# Side-chain replacements in a nanobody against a Bacteroidota Tyr recombinase domain-containing protein

Target sequence, possibly one domain of the protein: MTLYTKNGQRKYLNQIERLSFLAEAKNQPIEVKLFCELLFYTGARIAEIHNLTFQNVDLGNGTVIIESLKKRRRGVYREIPIPDFLLEDIDFFAQKMQLKPRQPLWSFSLRTASRIIKKVMTLAQIHGIRCSAKSLRHGFAVHAVTIAPLTMVKKWLGHSKLETTEIYLNIVGEEEREIMRRVW

Starting nanobody (VHH): EVQLLESGGGEVQPGGSLRLSCAASGFTISFYSMSWYRQAPGKQREWVSIIFKKGSTGYAESVKGRFTISRDNAKNTLYLQMSSLRAEDTAVYYCARRHPNQPTLPREEYFYWGQGTLVTVKP

Predicted structure:
Amino acid sequence: MTLYTKNGQRKYLNQIERLSFLAEAKNQPIEVKLFCELLFYTGARIAEIHNLTFQNVDLGNGTVIIESLKKRRRGVYREIPIPDFLLEDIDFFAQKMQLKPRQPLWSFSLRTASRIIKKVMTLAQIHGIRCSAKSLRHGFAVHAVTIAPLTMVKKWLGHSKLETTEIYLNIVGEEEREIMRRVW
Amino acid sequence: EVQLLESGGGEVQPGGSLRLSCAASGFTISFYSMSWYRQAPGKQREWVSIIFKKGSTGYAESVKGRFTISRDNAKNTLYLQMSSLRAEDTAVYYCARRHPNQPTLPREEYFYWGQGTLVTVKP
């Protein structure tokens, strides 16, 4: 997997683009806002977030329990912490919609979810090859490797091999001096 | 030093009520999400209720409609009002502070716990 096209274009969102996406997400109706925020804060695949039911939201632990959908086998889960404000908003949404524990969180199809993400990204001035949920996940990974242990990022992304996660370390090179200043 | 001290436990008959208190020191409770957990003999500790920093509340399905979490910020105290108590509510009840949303911290630093207060519902 590569993070650049043959023409040298980034396949991942930089931090400015990530924050622009998040800002546009908060302007959306509550269901779309929550869907976008879950993608942003977990780095999960769009299909994985679309697959969530209310019982996958663990208010006690402050996490969301995500089935990893790119594995050879089903039934593999990972647990990702999310901010308390997002937990609170999901619970409010679920109560308002009277969702049962096994009920899907979302009223729209995966195809519609993809169109929604492209629309929100377009509103955030994200165009071209980065205008997809995959670029948001790549952007999460690039950011996360600068501040968290690589093994934690591997866990959150649902990678089975650490080498898959290590590709994101190649992007941090421009920021390496700032990281090393903290070591000095 | 963060300290949580639960009180208000005791014996009650089925259908009875109790109010549990959790006095907090070493931090301001309104800056954190606060939770109640319980542990029945021989069972795993289970989540009961949360009050979020902004004041909204969440409940485990088994206690919805019967238990109410609240706090008094002036007294730095968390409460659990329990009503319509049943035998299956018998447990040691713990209050807990949830850590700020810092996913890079070790999980054992996500929670601070009190000593617990015993609630026994008899027939």

The site combines a target helix bearing Asp84, Leu87 and Glu88 with a loop running from Leu59 to Gly62. The nanobody meets it with its binding loops, CDR1 to CDR3, and framework residues Tyr37 and Trp47. Numbering is sequential along each chain, not by an antibody scheme.

All structures and binding outcomes here are computed, not measured. Each trial makes replacements in the nanobody, starting from the best design so far, and only improvements are carried forward.

## Trial 1: isoleucine 50 to tyrosine, asparagine 101 to histidine

Ile50 in CDR2 grazes target Leu59, and Asn101 in CDR3 rests on target Pro83. With both replaced, the predicted interaction suffers greatly. No reliable pose emerges, so contacts cannot show which replacement is responsible.

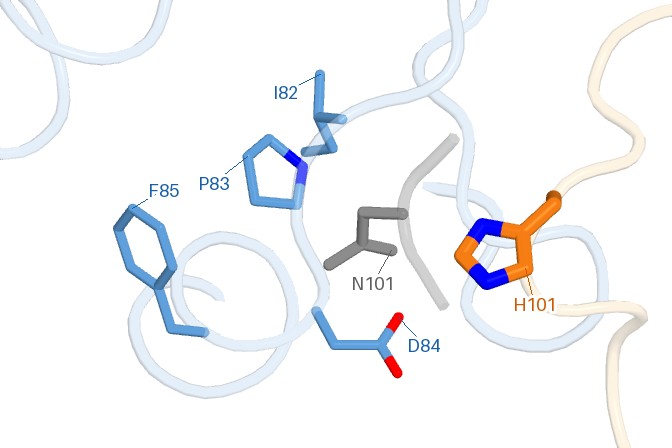
Asparagine 101 (gray) to histidine (orange), overlaid on the earlier pose near target Pro83 and Asp84 (blue). Throughout, dashed lines are the polar contacts of just the one model drawn; a bond that most other predictions lack is treated as absent in the text.

## Trial 2: asparagine 101 to tryptophan, arginine 107 to glutamate

Asn101 lies against target Pro83, while Arg107, also in CDR3, has no lasting contact. Introduce this pair and predicted binding declines steeply, again without a dependable pose. Position 101 may dislike rings, but neither trial isolates it.

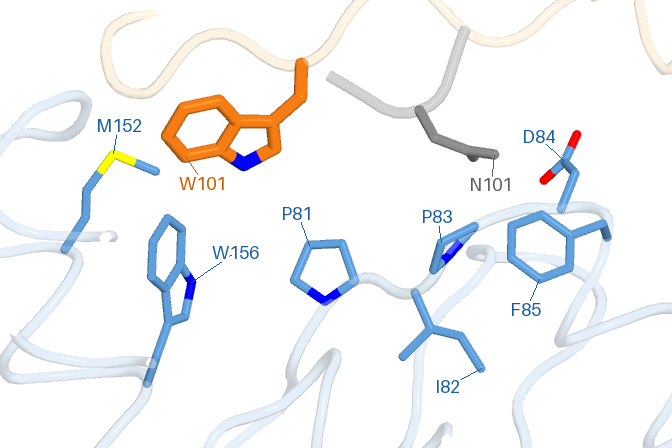
Asparagine 101 to tryptophan, overlaid on the earlier pose near target Pro83, Met152 and Trp156.

## Trial 3: glycine 58 to asparagine, arginine 98 to threonine

Gly58 in CDR2 brushes target Leu59. Arg98 in CDR3 forms a salt bridge with target Asp84 and hydrogen-bonds to the target's Gly60 backbone. The variant's predicted binding parallels the starting design's. Thr98 loses those contacts, but the pose shifts and Asn58 hydrogen-bonds to target Asp91, possibly compensating.

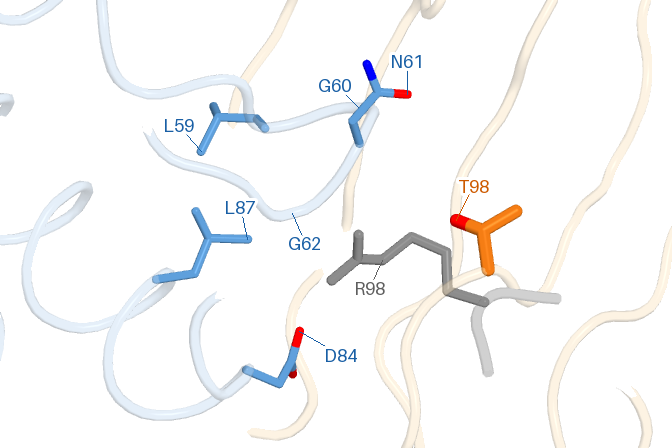
Arginine 98 to threonine, near target Gly60 and Asp84.

## Trial 4: tyrosine 110 to arginine

Tyr110 in CDR3 has no consistent target partner. With arginine there, the modeled complex seems more tightly bound, and the replacement is kept. Arg110 only grazes target Pro81, while the binder's Lys54 backbone gains a hydrogen bond to target Glu88. Positive charge here may suit the acidic site.

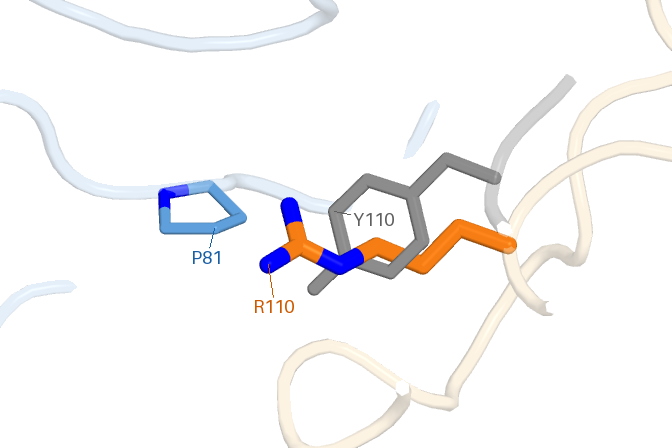
Tyrosine 110 to arginine, beside target Pro81.

## Trial 5: serine 33 to alanine, phenylalanine 52 to tryptophan

Ser33 in CDR1 hydrogen-bonds to target Asp84, and Phe52 in CDR2 covers target Leu59, Leu87 and Glu88. The predicted interaction is essentially unaffected. Alanine lacks serine's hydrogen-bonding hydroxyl, but Trp52 adds a hydrogen bond to target Asp91, so loss and gain may cancel.

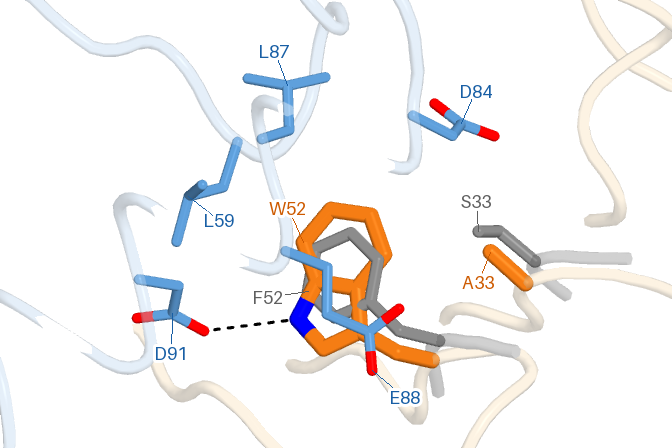
Serine 33 to alanine and phenylalanine 52 to tryptophan, near target Asp84, Leu87 and Asp91.

## Trial 6: serine 33 to lysine

Ser33 touches and hydrogen-bonds to target Asp84. Introduce lysine and predicted binding hardly moves. Lys33 makes a salt bridge to that aspartate, but the pose shifts, parting binder Phe52 from target Leu87 and binder Lys54 from target Glu88. These losses probably offset the bridge.

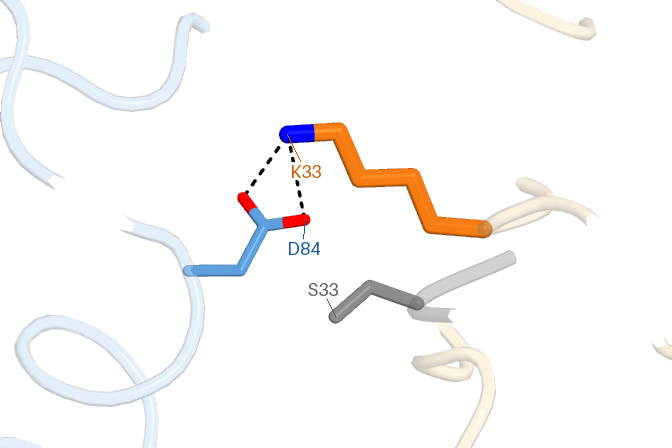
Serine 33 to lysine, beside target Asp84.

## Trial 7: lysine 54 to methionine, arginine 98 to lysine

Lys54 in CDR2 contacts target Glu88 and pairs with target Asp89. Arg98 links target Asp84 to the target's Leu59 and Gly60 backbone. The variant is predicted to underperform the best design so far. Met54 retains only packing, and Lys98 keeps its salt bridge without the backbone hydrogen bonds. Either loss of polar contacts could be responsible.

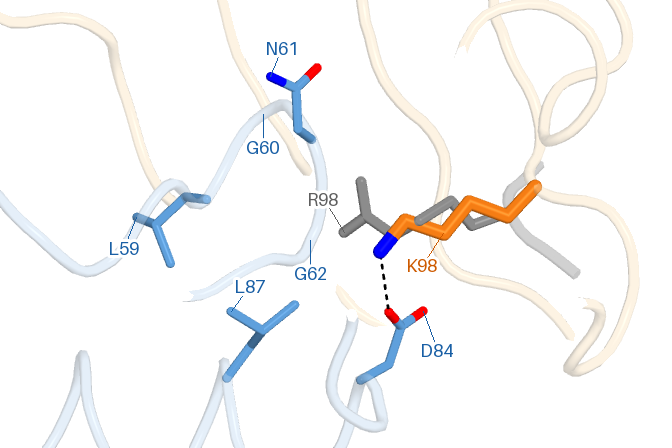
Arginine 98 to lysine, near target Leu59, Gly60 and Asp84.

## Trial 8: serine 33 to arginine, arginine 98 to glutamine

Both original residues engage target Asp84. With these replacements, the modeled complex seems about as tightly bound. In a shifted pose, Arg33 takes over the salt bridge and Gln98 hydrogen-bonds to the target's Asn61 backbone. The aspartate can apparently accept its positive partner from either position.

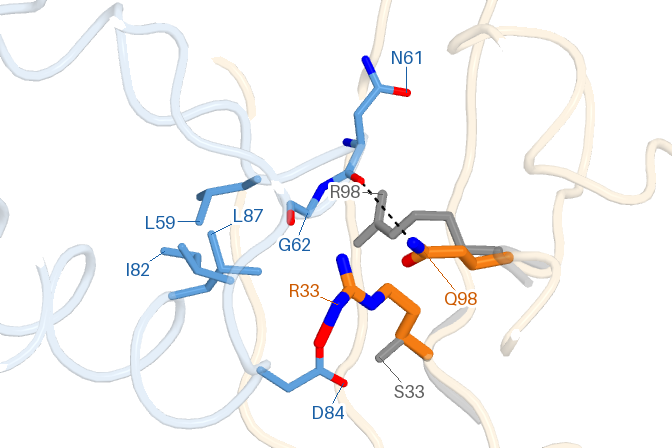
Serine 33 to arginine and arginine 98 to glutamine near target Asn61 and Asp84, with the old binder overlaid on the new pose.

## Trial 9: serine 56 to arginine, threonine 104 to asparagine

Ser56 in CDR2 hydrogen-bonds to target Glu88, and Thr104 in CDR3 sits against target Ala148. The predicted interaction suffers. Arg56 lies along target Glu88 and Phe92 without a salt bridge, Asn104 disengages, and binder Pro103 leaves target Trp156. The lost CDR3 packing may contribute.

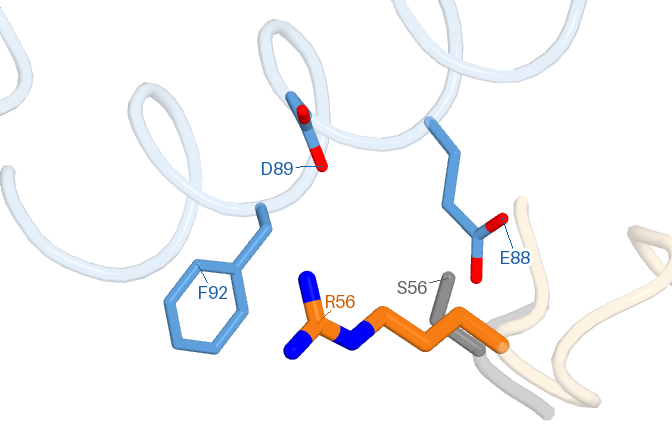
Serine 56 to arginine, near target Glu88 and Phe92.

## Trial 10: lysine 54 to serine

Lys54 reaches target Glu88 and Asp89. Introduce serine and there is no appreciable shift in predicted binding. Ser54 hydrogen-bonds to target Glu88 and gives up the salt bridge, which suggests that the bridge is dispensable.

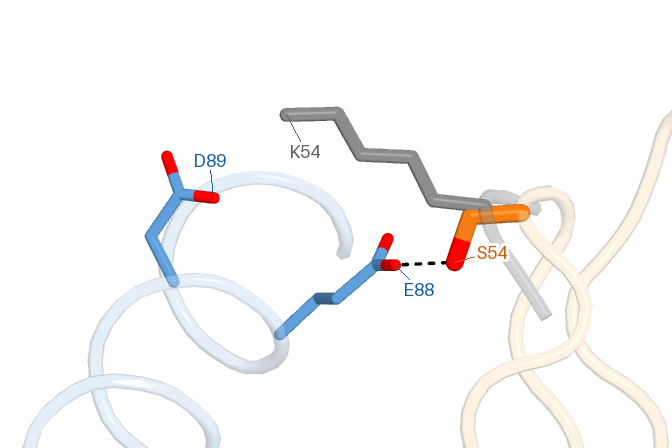
Lysine 54 to serine, near target Glu88 and Asp89.

## Trial 11: serine 35 to asparagine, serine 56 to arginine

Ser35 in CDR1 makes no stable contact, while Ser56 hydrogen-bonds to target Glu88. The variant's predicted binding outperforms the best design so far, so both replacements join Arg110.

Asn35 lightly touches target Leu59 and Gly60. The pose shifts, and salt bridges join Arg56 to target Glu88 and binder Glu61 to target Lys100. Since Arg56 also appears in the weaker variant of trial 9, its value may depend on its companions.

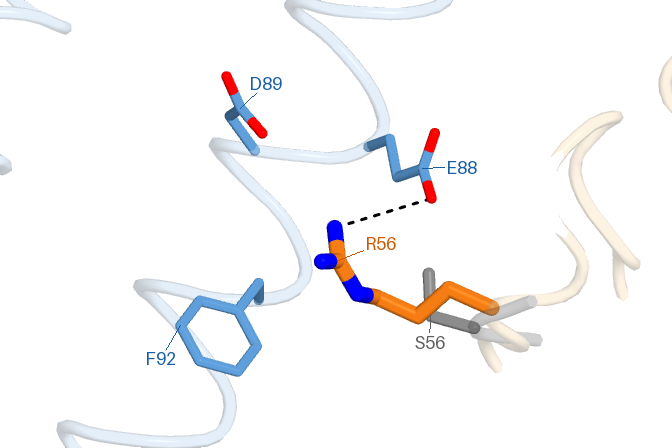
Serine 56 to arginine, with target Glu88, Asp89 and Phe92.

## Trial 12: serine 33 to lysine, asparagine 35 to serine

Ser33 hydrogen-bonds to target Asp84, and Asn35 skims the target loop. With both replaced, the modeled complex seems far more loosely bound. Lys33 pairs with target Asp84, but binder Arg56 loses its salt bridge and binder Phe52 leaves target Leu87. Lysine was neutral in trial 6, which points tentatively to the removal of Asn35.

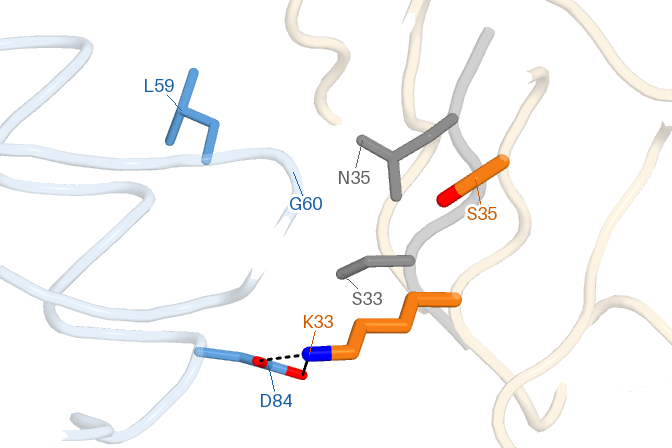
Serine 33 to lysine and asparagine 35 to serine, near target Leu59, Gly60 and Asp84.

## Trial 13: serine 33 to isoleucine, arginine 56 to asparagine

Ser33 bonds to target Asp84, while Arg56 engages target Glu88 and Phe92. The predicted interaction suffers. Ile33 offers the aspartate only packing, and Asn56 just reaches the phenylalanine. Both target acids lose a polar partner, a plausible cause.

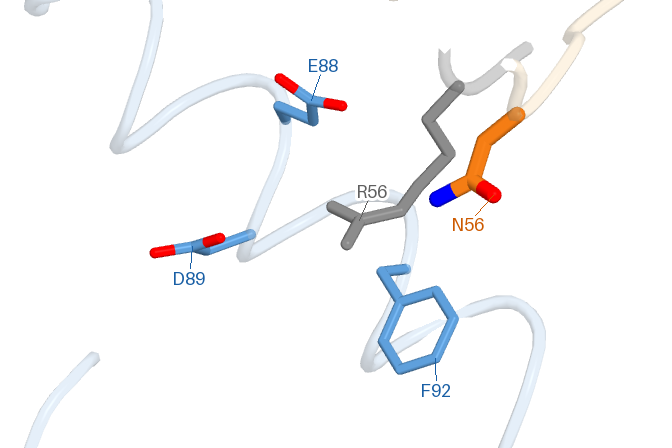
Arginine 56 to asparagine, near target Glu88 and Phe92.

## Trial 14: lysine 54 to serine, arginine 56 to serine

Lys54 now only brushes target Glu88, with which Arg56 forms a salt bridge. Introduce two serines and predicted binding improves, making this the best design so far. Both hydrogen-bond to that glutamate, whose carboxylate may prefer two compact hydroxyl donors to long, flexible side chains. This design differs from trial 10's only by Asn35, supporting a contribution from that residue.

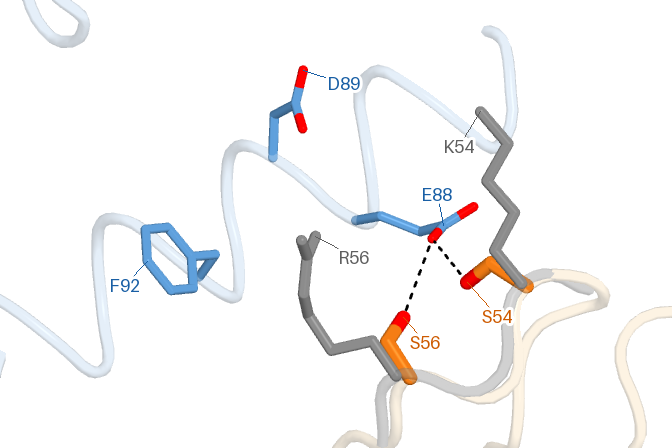
Lysine 54 and arginine 56 each to serine, near target Glu88 and Phe92.

## Trial 15: serine 54 to glutamate

Ser54 hydrogen-bonds to target Glu88. The glutamate variant's predicted binding falls far below the best design so far. No trustworthy pose results, but repulsion between neighboring negative charges is a likely reason.

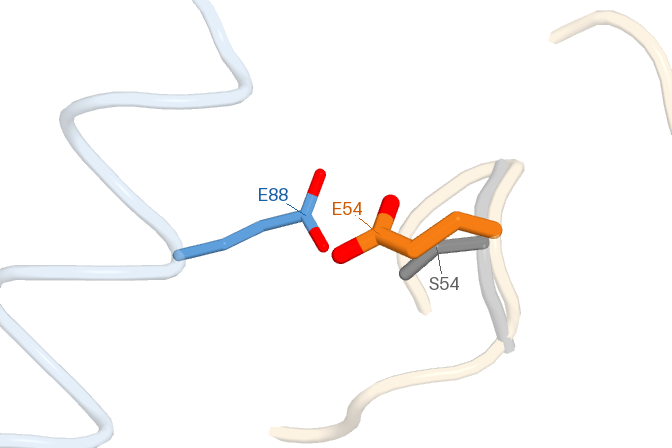
Serine 54 to glutamate, overlaid on the earlier pose beside target Glu88.

## Trial 16: serine 54 to asparagine

Here a neutral amide replaces the hydroxyl facing target Glu88. With asparagine, the modeled complex seems much more loosely bound. Asn54 keeps a hydrogen bond, yet binder Ile50, Glu61 and Phe111 lose contacts elsewhere. Its geometry may disturb the wider fit, although size alone is no explanation, since lysine was tolerated earlier.

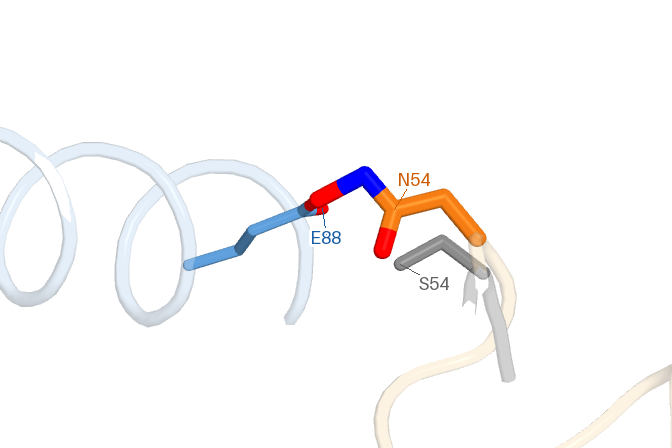
Serine 54 to asparagine, beside target Glu88.

## Trial 17: phenylalanine 52 to isoleucine, arginine 98 to tryptophan

Phe52 rests on target Leu87 and Glu88, while Arg98 ties the target loop to target Asp84. The predicted interaction suffers severely, leaving no credible pose. Lost aromatic packing, lost charge or tryptophan's bulk could each contribute.

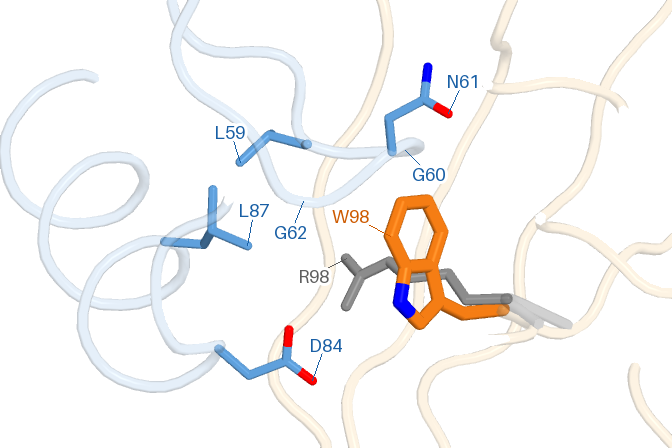
Arginine 98 to tryptophan, overlaid on the earlier pose near target Gly60 and Asp84.

## What this target wants from a binder

The best design overall comes from trial 14 and is predicted to bind far better than the start. It carries serine 35 to asparagine, lysine 54 to serine and tyrosine 110 to arginine.

Final sequence: EVQLLESGGGEVQPGGSLRLSCAASGFTISFYSMNWYRQAPGKQREWVSIIFKSGSTGYAESVKGRFTISRDNAKNTLYLQMSSLRAEDTAVYYCARRHPNQPTLPREERFYWGQGTLVTVKP

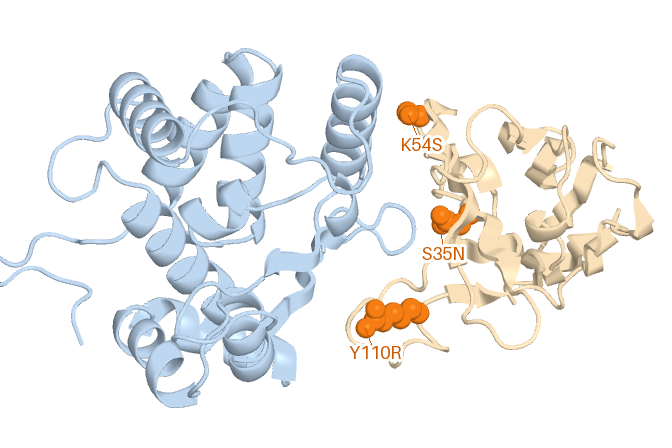
The final complex, with the target pale blue, the binder pale orange and side chains that differ from the start as orange spheres.

The predictions favor small hydrogen-bond donors facing the acidic helix: binder Ser33 at target Asp84, and binder Ser54 and Ser56 at target Glu88. Opposite charges surround them. Binder Arg98 pairs with target Asp84 while holding the loop's backbone, binder Arg110 now pairs with target Glu79, and binder Glu61 with target Lys100.

The favored design also packs its hydrophobic Trp47, Ile50 and Phe111 against the target loop and its Phe52 against target Leu87. Asparagine is preferred to serine at binder position 35, despite little direct contact.

The predictions argue against glutamate or asparagine at binder position 54 and, less certainly because the replacements were paired, rings at 50, 98 or 101. They give no reason to add a salt bridge at the expense of existing packing and hydrogen bonds.